# Swaps in an antibody Fv against a YcfA family protein

The target was a YcfA family protein from Thermaceae.

Target sequence (residues cited without a prefix): MGQLRVPTLREFRKYLKRNGFVRLPKRGKGDHEVWQNPDTGKQLTVDGLNSKRPGVGLFKAMLHQAGLGEEDFR

Starting Fv (heavy chain H: and light chain L:, each numbered sequentially): VH: QVQLQESGPGLVKPSQTLSLTCTVSGGSSSSGTYWDSWIRQPPGKGLEWIGVIIGGETTFYSPSLKSRVSISWDTSKNQFSLKLSSVTPADTAVYYCARKSSDSSDRLRYYWGQGTMVTVSS VL: QSALTQPPSVSGTPGQSVTISCAGANNNAGGYKYVSWYQQLPGTAPKLMIYKTNERPSGIPDRFSGSKSGNTASLTISGLQAEDEADYYCASRADPDVRVFGTGTKLTVL

Co-folded model of the target and the binder:
């Protein structure tokens, strides 16, 4: 198996959309950016600029919260 | 205990804009979000999805209706609305509103209104 | 609007099992291919019977089951009862959140 390639947040947001997630509107000041899959109910927060890469630990945690595997990033 | 009720005119003339409102009552504020949809059913025919407004802001529409439809949310009245422009008799149907909600425990709840008949006729 | 194809009608006798098919469940628009099933009794709003292809909401009897194989989803009703006589619709989602209903199936309990 190849090494895990951590995407930019732009790439990860696009990946979430491709996997059925929809970005929810923020409800108030300081709210995190929330993504939810309307078919599964899985939900996660995504913070940071599109150009940034998350740390590998955070990226794995986001995949787990989304109910997604690492296969597409190897 | 969430309840949804459609309201609006039952008769609309061709070329006018059909305007319906779904009033949401009951239930409590939650940390989840809402998917508020419109669905229609022409007499004796099947269900047709029209569109959704998510969290009162993000909309998606059926490709076949996209050029004529808008869905909006009104926080002050706790309502979401459908506008369908340039109607023809083919738009005659029972119109349903529906709400899907989720909470932090990944549970989904589904609510439907009773439906309202809209006839498009001269 | 693209539709999922269902047989126009199916029938069964009380106590038997019937299966309603829903073809086109793997649509080419992308996204997850979960299927839901709705029951519509005459003069009423649709009622969700199955979501996520094979899961039942609370209060739905376990004689209603869903499955999917290839491009076809199926609703199976075992132990058929007279009150099961209704119209049944499958539904699926295209990415990002466009819904498509099936053509509908009238179930008659003989």
């Amino acid at each position: 198996m190849g090494q895990l390639r951590v995407p930019t947040l732009r790439e990860f947001r696009k990946y979430l959309k491709r996997n059925g997630f929809v970005r929810l509107p923020k409800r108030g000041k300081g709210d995190h950016e929330v993504w939810q899959n309307p078919d599964t109910g899985k939900q996660l927060t995504v913070d940071g600029l599109n150009s940034k890469r998350p740390g590998v630990g955070l990226f794995k945690a986001m995949l787990h919260q989304a109910g997604l595997g690492e296969e597409d990033f190897r | 205990q969430v309840q949804l009720q459609e309201s609006g005119p039952g008769l609309v003339k061709p070329s006018q804009t059909l305007s319906l409102t779904c009033t949401v009552s009951g239930g409590s504020s939650s940390s989840g979000t809402y998917w508020d949809s419109w669905i229609r059913q022409p007499p004796g025919k099947g269900l047709e999805w029209i569109g959704v407004i998510i969290g009162g802001e993000t909309t998606f529409y059926s490709p076949s209706l996209k050029s004529r439809v808008s869905i909006s949310w009104d926080t002050s009245k706790n309502q979401f609305s459908l506008k369908l422009s340039s109607v023809t008799p083919a738009d005659t149907a029972v119109y349903y509103c529906a709400r899907k909600s989720s909470d932090s425990s990944d549970r989904l709840r589904y609510y439907w209104g009773q439906g309202t008949m809209v006839t498009v006729s001269s | 609007q693209s539709a999922l194809t269902q047989p126009p009608s199916v029938s069964g006798t009380p106590g038997q099992s019937v299966t309603i098919s829903c073809a086109g469940a793997n649509n080419n628009a992308g996204g997850y291919k979960y299927v839901s099933w709705y029951q519509q009794l005459p003069g009423t709003a649709p009622k969700l019977m199955i979501y996520k292809t094979n899961e039942r909401p609370s209060g739905i009897p376990d004689r209603f089951s869903g499955s999917k194989s290839g491009n076809t989803a199926s609703l199976t009703i075992s132990g058929l009862q007279a009150e099961d006589e209704a119209d049944y619709y499958c539904a699926s989602r295209a990415d990002p959140d466009v819904r498509v209903f099936g053509t509908g199936t009238k179930l008659t309990v003989l």

Nothing was tested at the bench: all structures and effects on binding are model predictions.

## 1. H:p.Ser102Ile

H:Ser102, in CDR-H3, had no stable contact with the target. The variant was superior to the starting design by the score and became the parent.

Isoleucine packed against Gln36, Pro38 and Gly41, while H:Trp35 reached Val22 and traded its packing on Gln36 for a hydrogen bond. The branched, nonpolar side chain probably covered surface that serine was too small to reach.

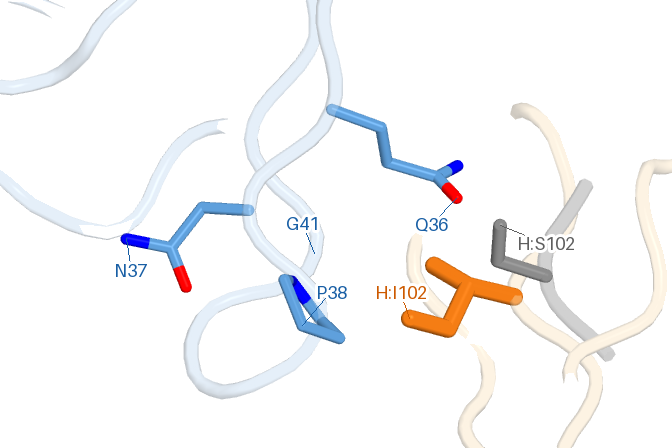
H:p.Ser102Ile beside target Gln36, Asn37, Pro38 and Gly41, with the old side chain gray, the new one orange and target residues blue. Here and below, any dashes link polar atoms that lie close in one sampled model; the text counts only contacts that most of the models share.

## 2. H:p.Gly32Gln + H:p.Thr33Phe

In CDR-H1, the H:Gly32 backbone hydrogen-bonded to Arg27, and H:Thr33 bonded to the same arginine while resting on Leu24. By the score, the pair was inferior to the parent and was dropped.

H:Phe33 lay against Leu24 and Arg27, but H:Gln32 found no lasting partner. Both bonds to Arg27 disappeared, as did the contacts of H:Trp35 and H:Ile102 with Gln36. The added bulk may have disturbed the loop's fit, though neither swap could be blamed individually.

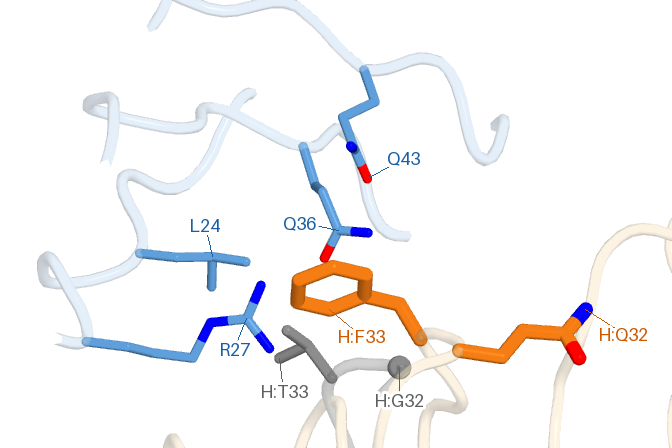
H:p.Gly32Gln + H:p.Thr33Phe with target Leu24, Arg27, Gln36 and Gln43.

## 3. H:p.Glu57Asp

H:Glu57, in CDR-H2, leaned on Pro25. Shortening it gave a variant that was inferior by the score, so glutamate stayed.

Aspartate formed a salt bridge with Arg27 but left Pro25. H:Gly32 lost its bond to Arg27, H:Thr33 came off Leu24, and H:Trp35 came off Val22. An exposed charge pair apparently could not repay the lost packing.

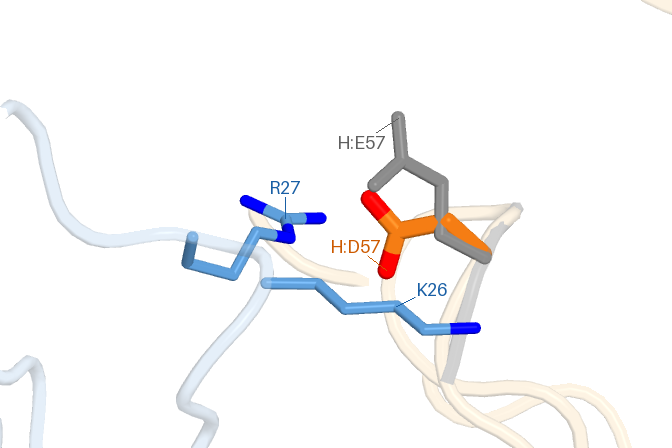
H:p.Glu57Asp with target Lys26 and Arg27, the old binder overlaid on the new pose.

## 4. L:p.Lys52Leu

L:Lys52, in CDR-L2, rested against Thr40. The score put the variant about level with the parent, and lysine was kept.

Leucine touched both Asp39 and Thr40. Its carbons could presumably stand in for the lysine stem, suggesting that a positive charge was not essential here.

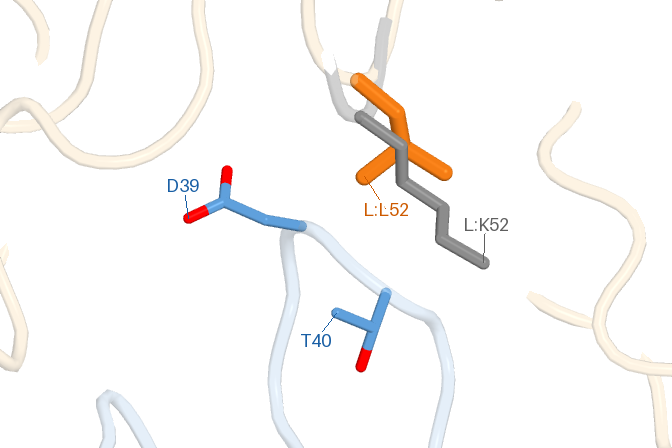
L:p.Lys52Leu beside target Asp39 and Thr40.

## 5. L:p.Lys52Glu

The same lysine on Thr40 was given the opposite charge. This variant was inferior by the score and was set aside.

Glutamate kept the Thr40 contact, and L:Lys33 gained a hydrogen bond to Asn19. Since neutral leucine had been tolerated, the likely cost was placing an acid near the target's Asp39.

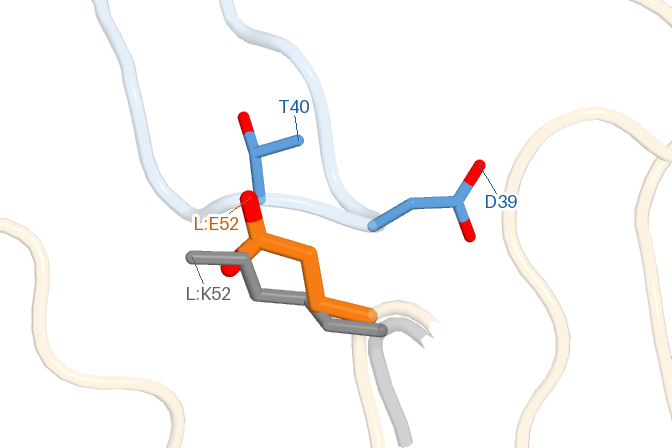
L:p.Lys52Glu beside target Asp39 and Thr40.

## 6. H:p.Trp35Tyr

H:Trp35, in CDR-H1, packed against Val22 and Pro38 and hydrogen-bonded to Gln36. The variant proved far superior by the score and took over as parent.

Tyrosine preserved the Gln36 bond and the Pro38 contact. H:Ile102 exchanged its packing on Gln36 for a backbone hydrogen bond and also reached Thr40, while H:Gly32 released Arg27. The smaller ring may have let the neighboring CDR-H3 settle more snugly without sacrificing a polar link to Gln36.

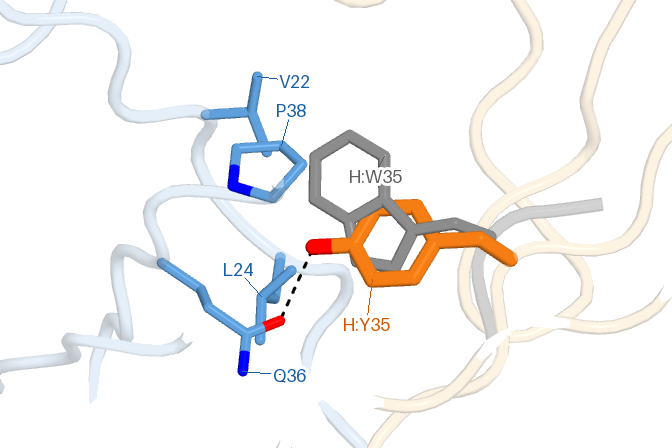
H:p.Trp35Tyr among target Val22, Leu24, Gln36 and Pro38.

## 7. H:p.Tyr35Phe

This swap removed the hydroxyl from H:Tyr35, which bonded to Gln36 and lay on Pro38. The result was inferior by the score, and tyrosine remained.

Phenylalanine contacted Val22, Leu24 and Pro38 but could not hydrogen-bond to Gln36. H:Ile102 shifted from Thr40 to Pro38, and L:Asp97 left Pro38. The hydroxyl seemed to be worth more than the wider nonpolar contact.

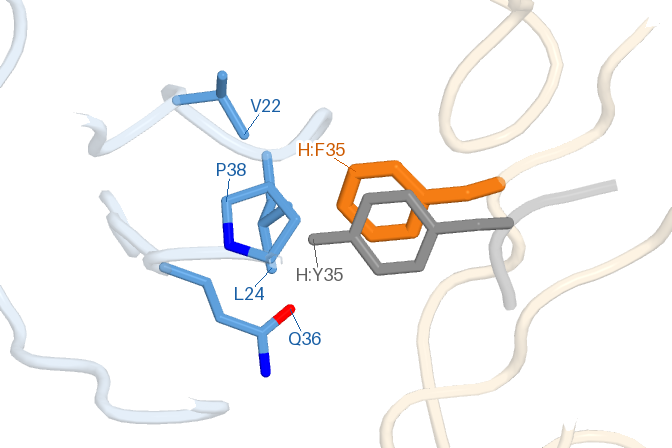
H:p.Tyr35Phe among target Val22, Leu24, Gln36 and Pro38.

## 8. H:p.Asp106Gly + L:p.Tyr34His

H:Asp106, in CDR-H3, only grazed Thr40, whereas L:Tyr34, in CDR-L1, packed against Asp39 and Thr40. Together the swaps were superior by the score, and both were carried forward.

H:Gly106 remained marginal, L:His34 touched only Asp39, and H:Ile102 gained Pro38. L:Arg93 moved its hydrogen bond from the Gly20 backbone to that of Arg18, giving up Pro38 and its salt bridge with Asp39. A smaller polar ring and one less acid might each have suited the region around Asp39, but this variant could not separate them.

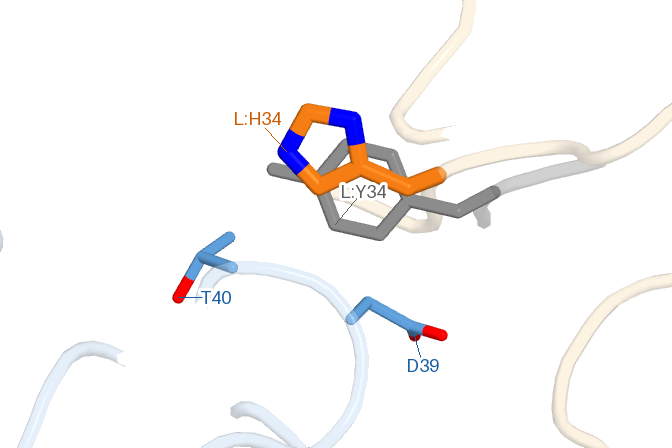
L:p.Tyr34His beside target Asp39 and Thr40.

## 9. L:p.His34Tyr

L:His34, which sat against Asp39, was returned to tyrosine with H:Gly106 left in place. By the score the reversion was inferior, so the parent kept histidine.

Tyrosine regained Thr40, and the H:Gly32 backbone bonded to Arg27 again. Histidine therefore contributed in its own right despite touching less, perhaps because its compact ring fitted better beside Asp39.

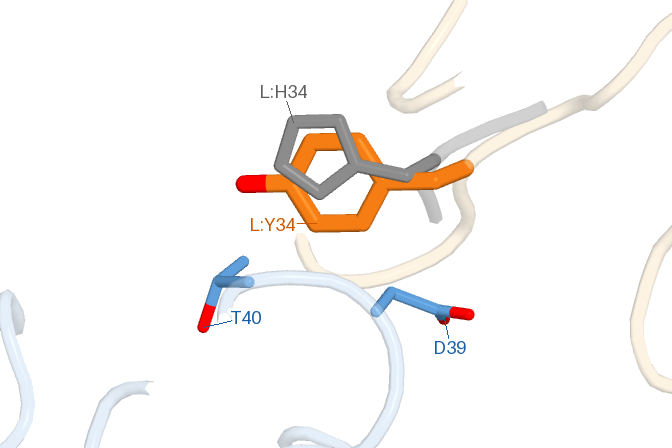
L:p.His34Tyr beside target Asp39 and Thr40.

## 10. H:p.Thr58Trp

H:Thr58, in CDR-H2, made only glancing contact with Pro25. The variant came out inferior by the score and was discarded.

Tryptophan packed against Pro25, normally a favorable pairing of rings, and no contact was lost elsewhere. The contacts did not explain the decline.

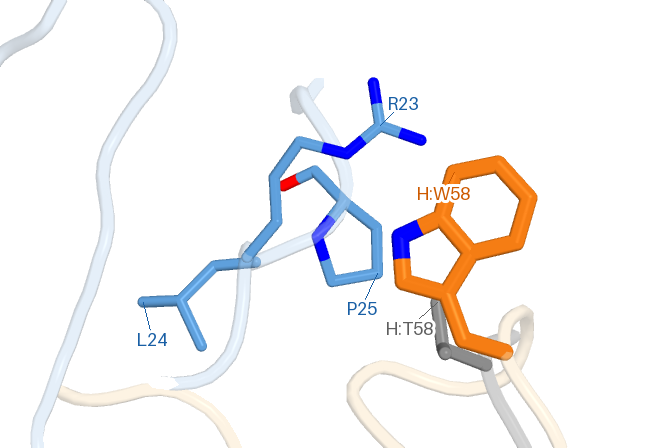
H:p.Thr58Trp near target Arg23, Leu24 and Pro25.

## 11. H:p.Asp103Thr

H:Asp103, in CDR-H3, brushed Gln36, Thr40 and Gly41. Variant and parent were comparable by the score, and the parent stood.

Threonine only skimmed Gln36, and H:Ile102 slipped off Gly41. This peripheral position probably gained little from either side chain.

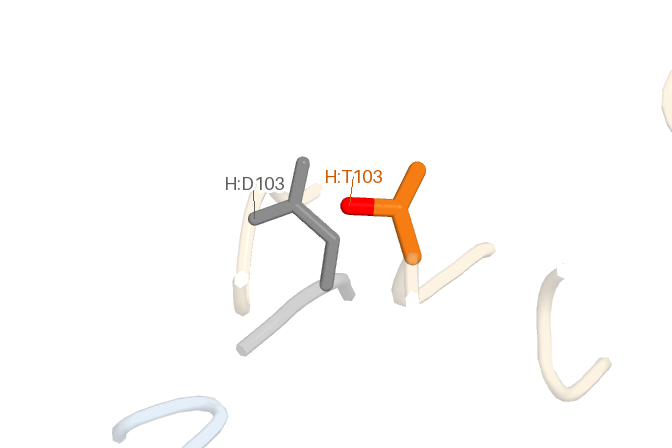
H:p.Asp103Thr, with no target residue near enough to be drawn.

## 12. H:p.Ile102Gln

H:Ile102 covered Pro38, Thr40 and Gly41, and its backbone bonded to Gln36. With glutamine there, the variant was far inferior by the score and was rejected.

Glutamine touched Gly41 and hydrogen-bonded to its backbone, but the Gln36, Pro38 and Thr40 contacts all vanished. As the earlier gain over serine had suggested, this site appeared to need nonpolar bulk, which a flexible amide supplied poorly.

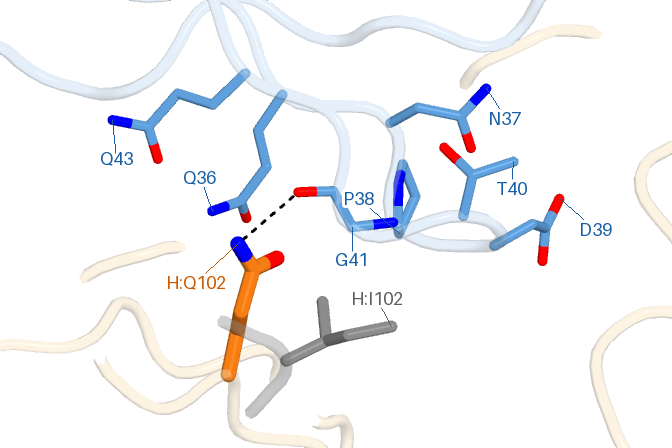
H:p.Ile102Gln with target Gln36 through Gly41 and Gln43.

## 13. L:p.His34Gln

The histidine against Asp39 was next replaced with glutamine. That was inferior by the score, leaving the parent unchanged.

L:Gln34 packed against Asp39 and Thr40 and bonded to Asp39 through its own backbone. L:Arg93 left Arg18, hydrogen-bonded to Asn37 and the Gly20 backbone, and touched Pro38. Like tyrosine, glutamine made more contacts yet fared worse. Histidine's particular shape and polarity may have mattered, but the contacts did not show why.

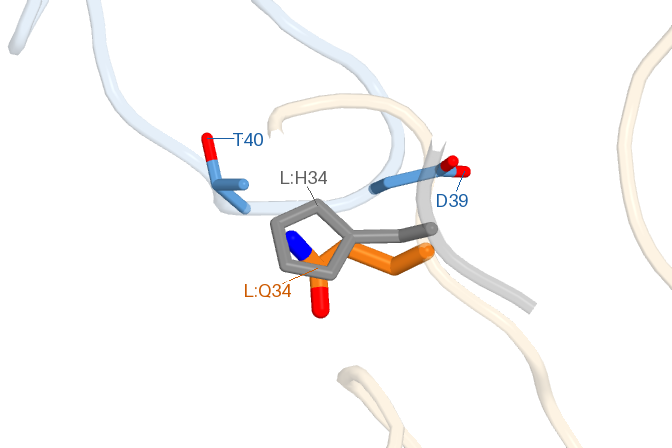
L:p.His34Gln beside target Asp39 and Thr40.

## 14. H:p.Ser31Asn + L:p.Tyr32Glu

H:Ser31, in CDR-H1, scarcely reached Arg27, and L:Tyr32, in CDR-L1, had no persistent contact in this parent. The score was essentially unchanged, and neither swap was retained.

Neither new side chain engaged the target, so both positions probably lay outside the working interface.

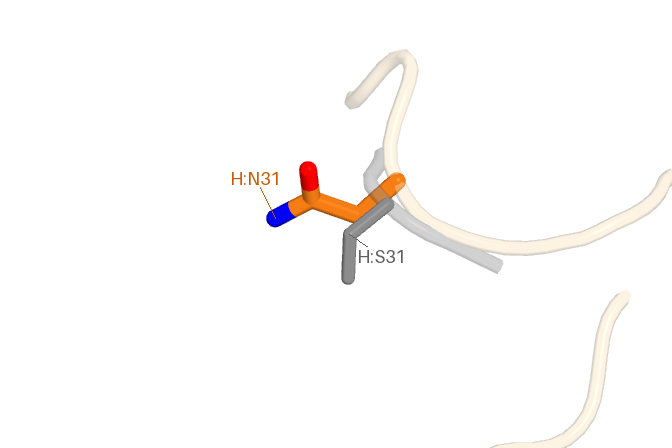
H:p.Ser31Asn, with no target residue within drawing range.

## 15. H:p.Lys100Ile + L:p.Arg93His

H:Lys100, in CDR-H3, packed against Pro38 and bonded to its backbone. L:Arg93, in CDR-L3, bonded to the Arg18 backbone and rested on Gly20. The double swap roughly matched the parent by the score and was not adopted.

Both hydrogen bonds disappeared: H:Ile100 hardly met Pro38, and L:His93 kept only Gly20. Meanwhile H:Leu108 settled onto Asp39, Thr40 and Gly41, which may have offset the losses.

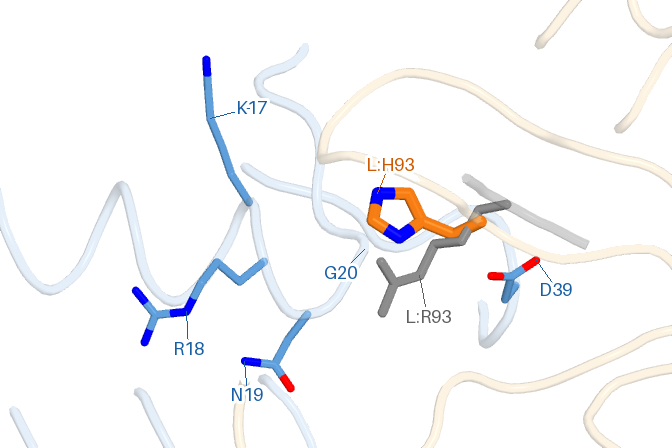
L:p.Arg93His near target Lys17, Arg18, Asn19, Gly20 and Asp39.

## 16. H:p.Ile102Trp + L:p.Arg99Lys

H:Ile102 held Gln36, Pro38, Thr40 and Gly41, and L:Arg99, in CDR-L3, formed a salt bridge with Asp39. By the score, the variant was on a par with the parent, which was kept.

Tryptophan spread from Pro38 to Gly41 and bonded to the Pro38 backbone, but the Gln36 bond was lost, and L:Lys99 made no stable contact. L:Arg93 left Arg18 for the Gly20 backbone, Pro38 and Asp39. Broader packing may have balanced the missing salt bridge, although neither swap was tried alone.

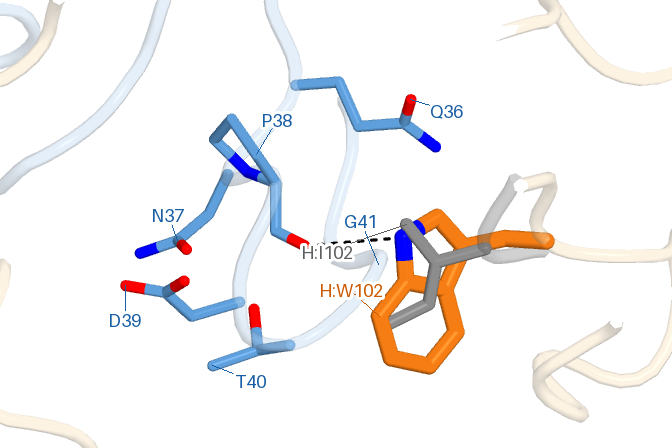
H:p.Ile102Trp against target Gln36 through Gly41.

## The final design and what the target wants

The best design was variant 8, carrying H:p.Trp35Tyr + H:p.Ser102Ile + H:p.Asp106Gly + L:p.Tyr34His. It was far superior to the start by the score, and its interface was predicted with confidence.

Final sequence: VH: QVQLQESGPGLVKPSQTLSLTCTVSGGSSSSGTYYDSWIRQPPGKGLEWIGVIIGGETTFYSPSLKSRVSISWDTSKNQFSLKLSSVTPADTAVYYCARKSIDSSGRLRYYWGQGTMVTVSS VL: QSALTQPPSVSGTPGQSVTISCAGANNNAGGYKHVSWYQQLPGTAPKLMIYKTNERPSGIPDRFSGSKSGNTASLTISGLQAEDEADYYCASRADPDVRVFGTGTKLTVL

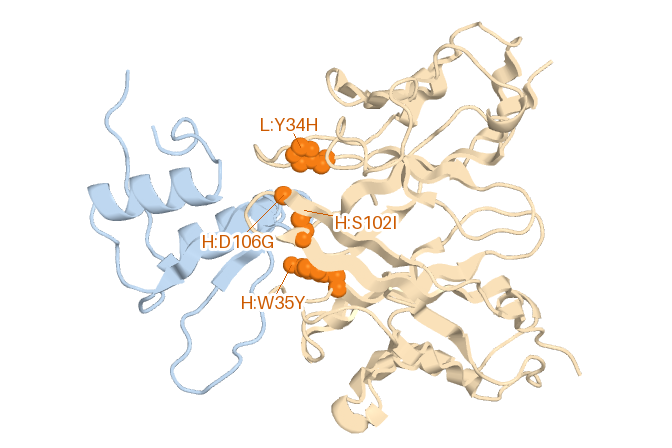
The whole final complex, with the target pale blue, the binder pale orange and the side chains that differ from the start as orange spheres.

The predictions favored a close fit around the target's Gln36 to Gly41 segment, where a loop joins two strands. H:35 did best with tyrosine, which bonded to Gln36 and, in the final model, packed against Val22 and Pro38. H:102 called for nonpolar bulk, with isoleucine covering Pro38, Thr40 and Gly41 while its backbone also held Gln36. Beside Asp39, L:34 preferred histidine to tyrosine or glutamine, and L:52 accepted lysine or leucine on Thr40.

Around this core, H:Thr33 rested on Leu24 and H:Glu57 on Pro25. H:Lys100 and L:Arg93 bonded to the target's backbone, and L:Arg99 paired with Asp39, though none of these three was shown to be indispensable. The separate value of H:Gly106 remained unknown.

The predictions argued against serine or glutamine at H:102, tryptophan or phenylalanine at H:35, an acid at L:52, a shorter acid at H:57, and added bulk at H:58 or at H:32 and H:33 together. Extra contacts alone were a poor guide: the models favored keeping the hydrogen bonds to Gln36 and the nonpolar cover over Pro38.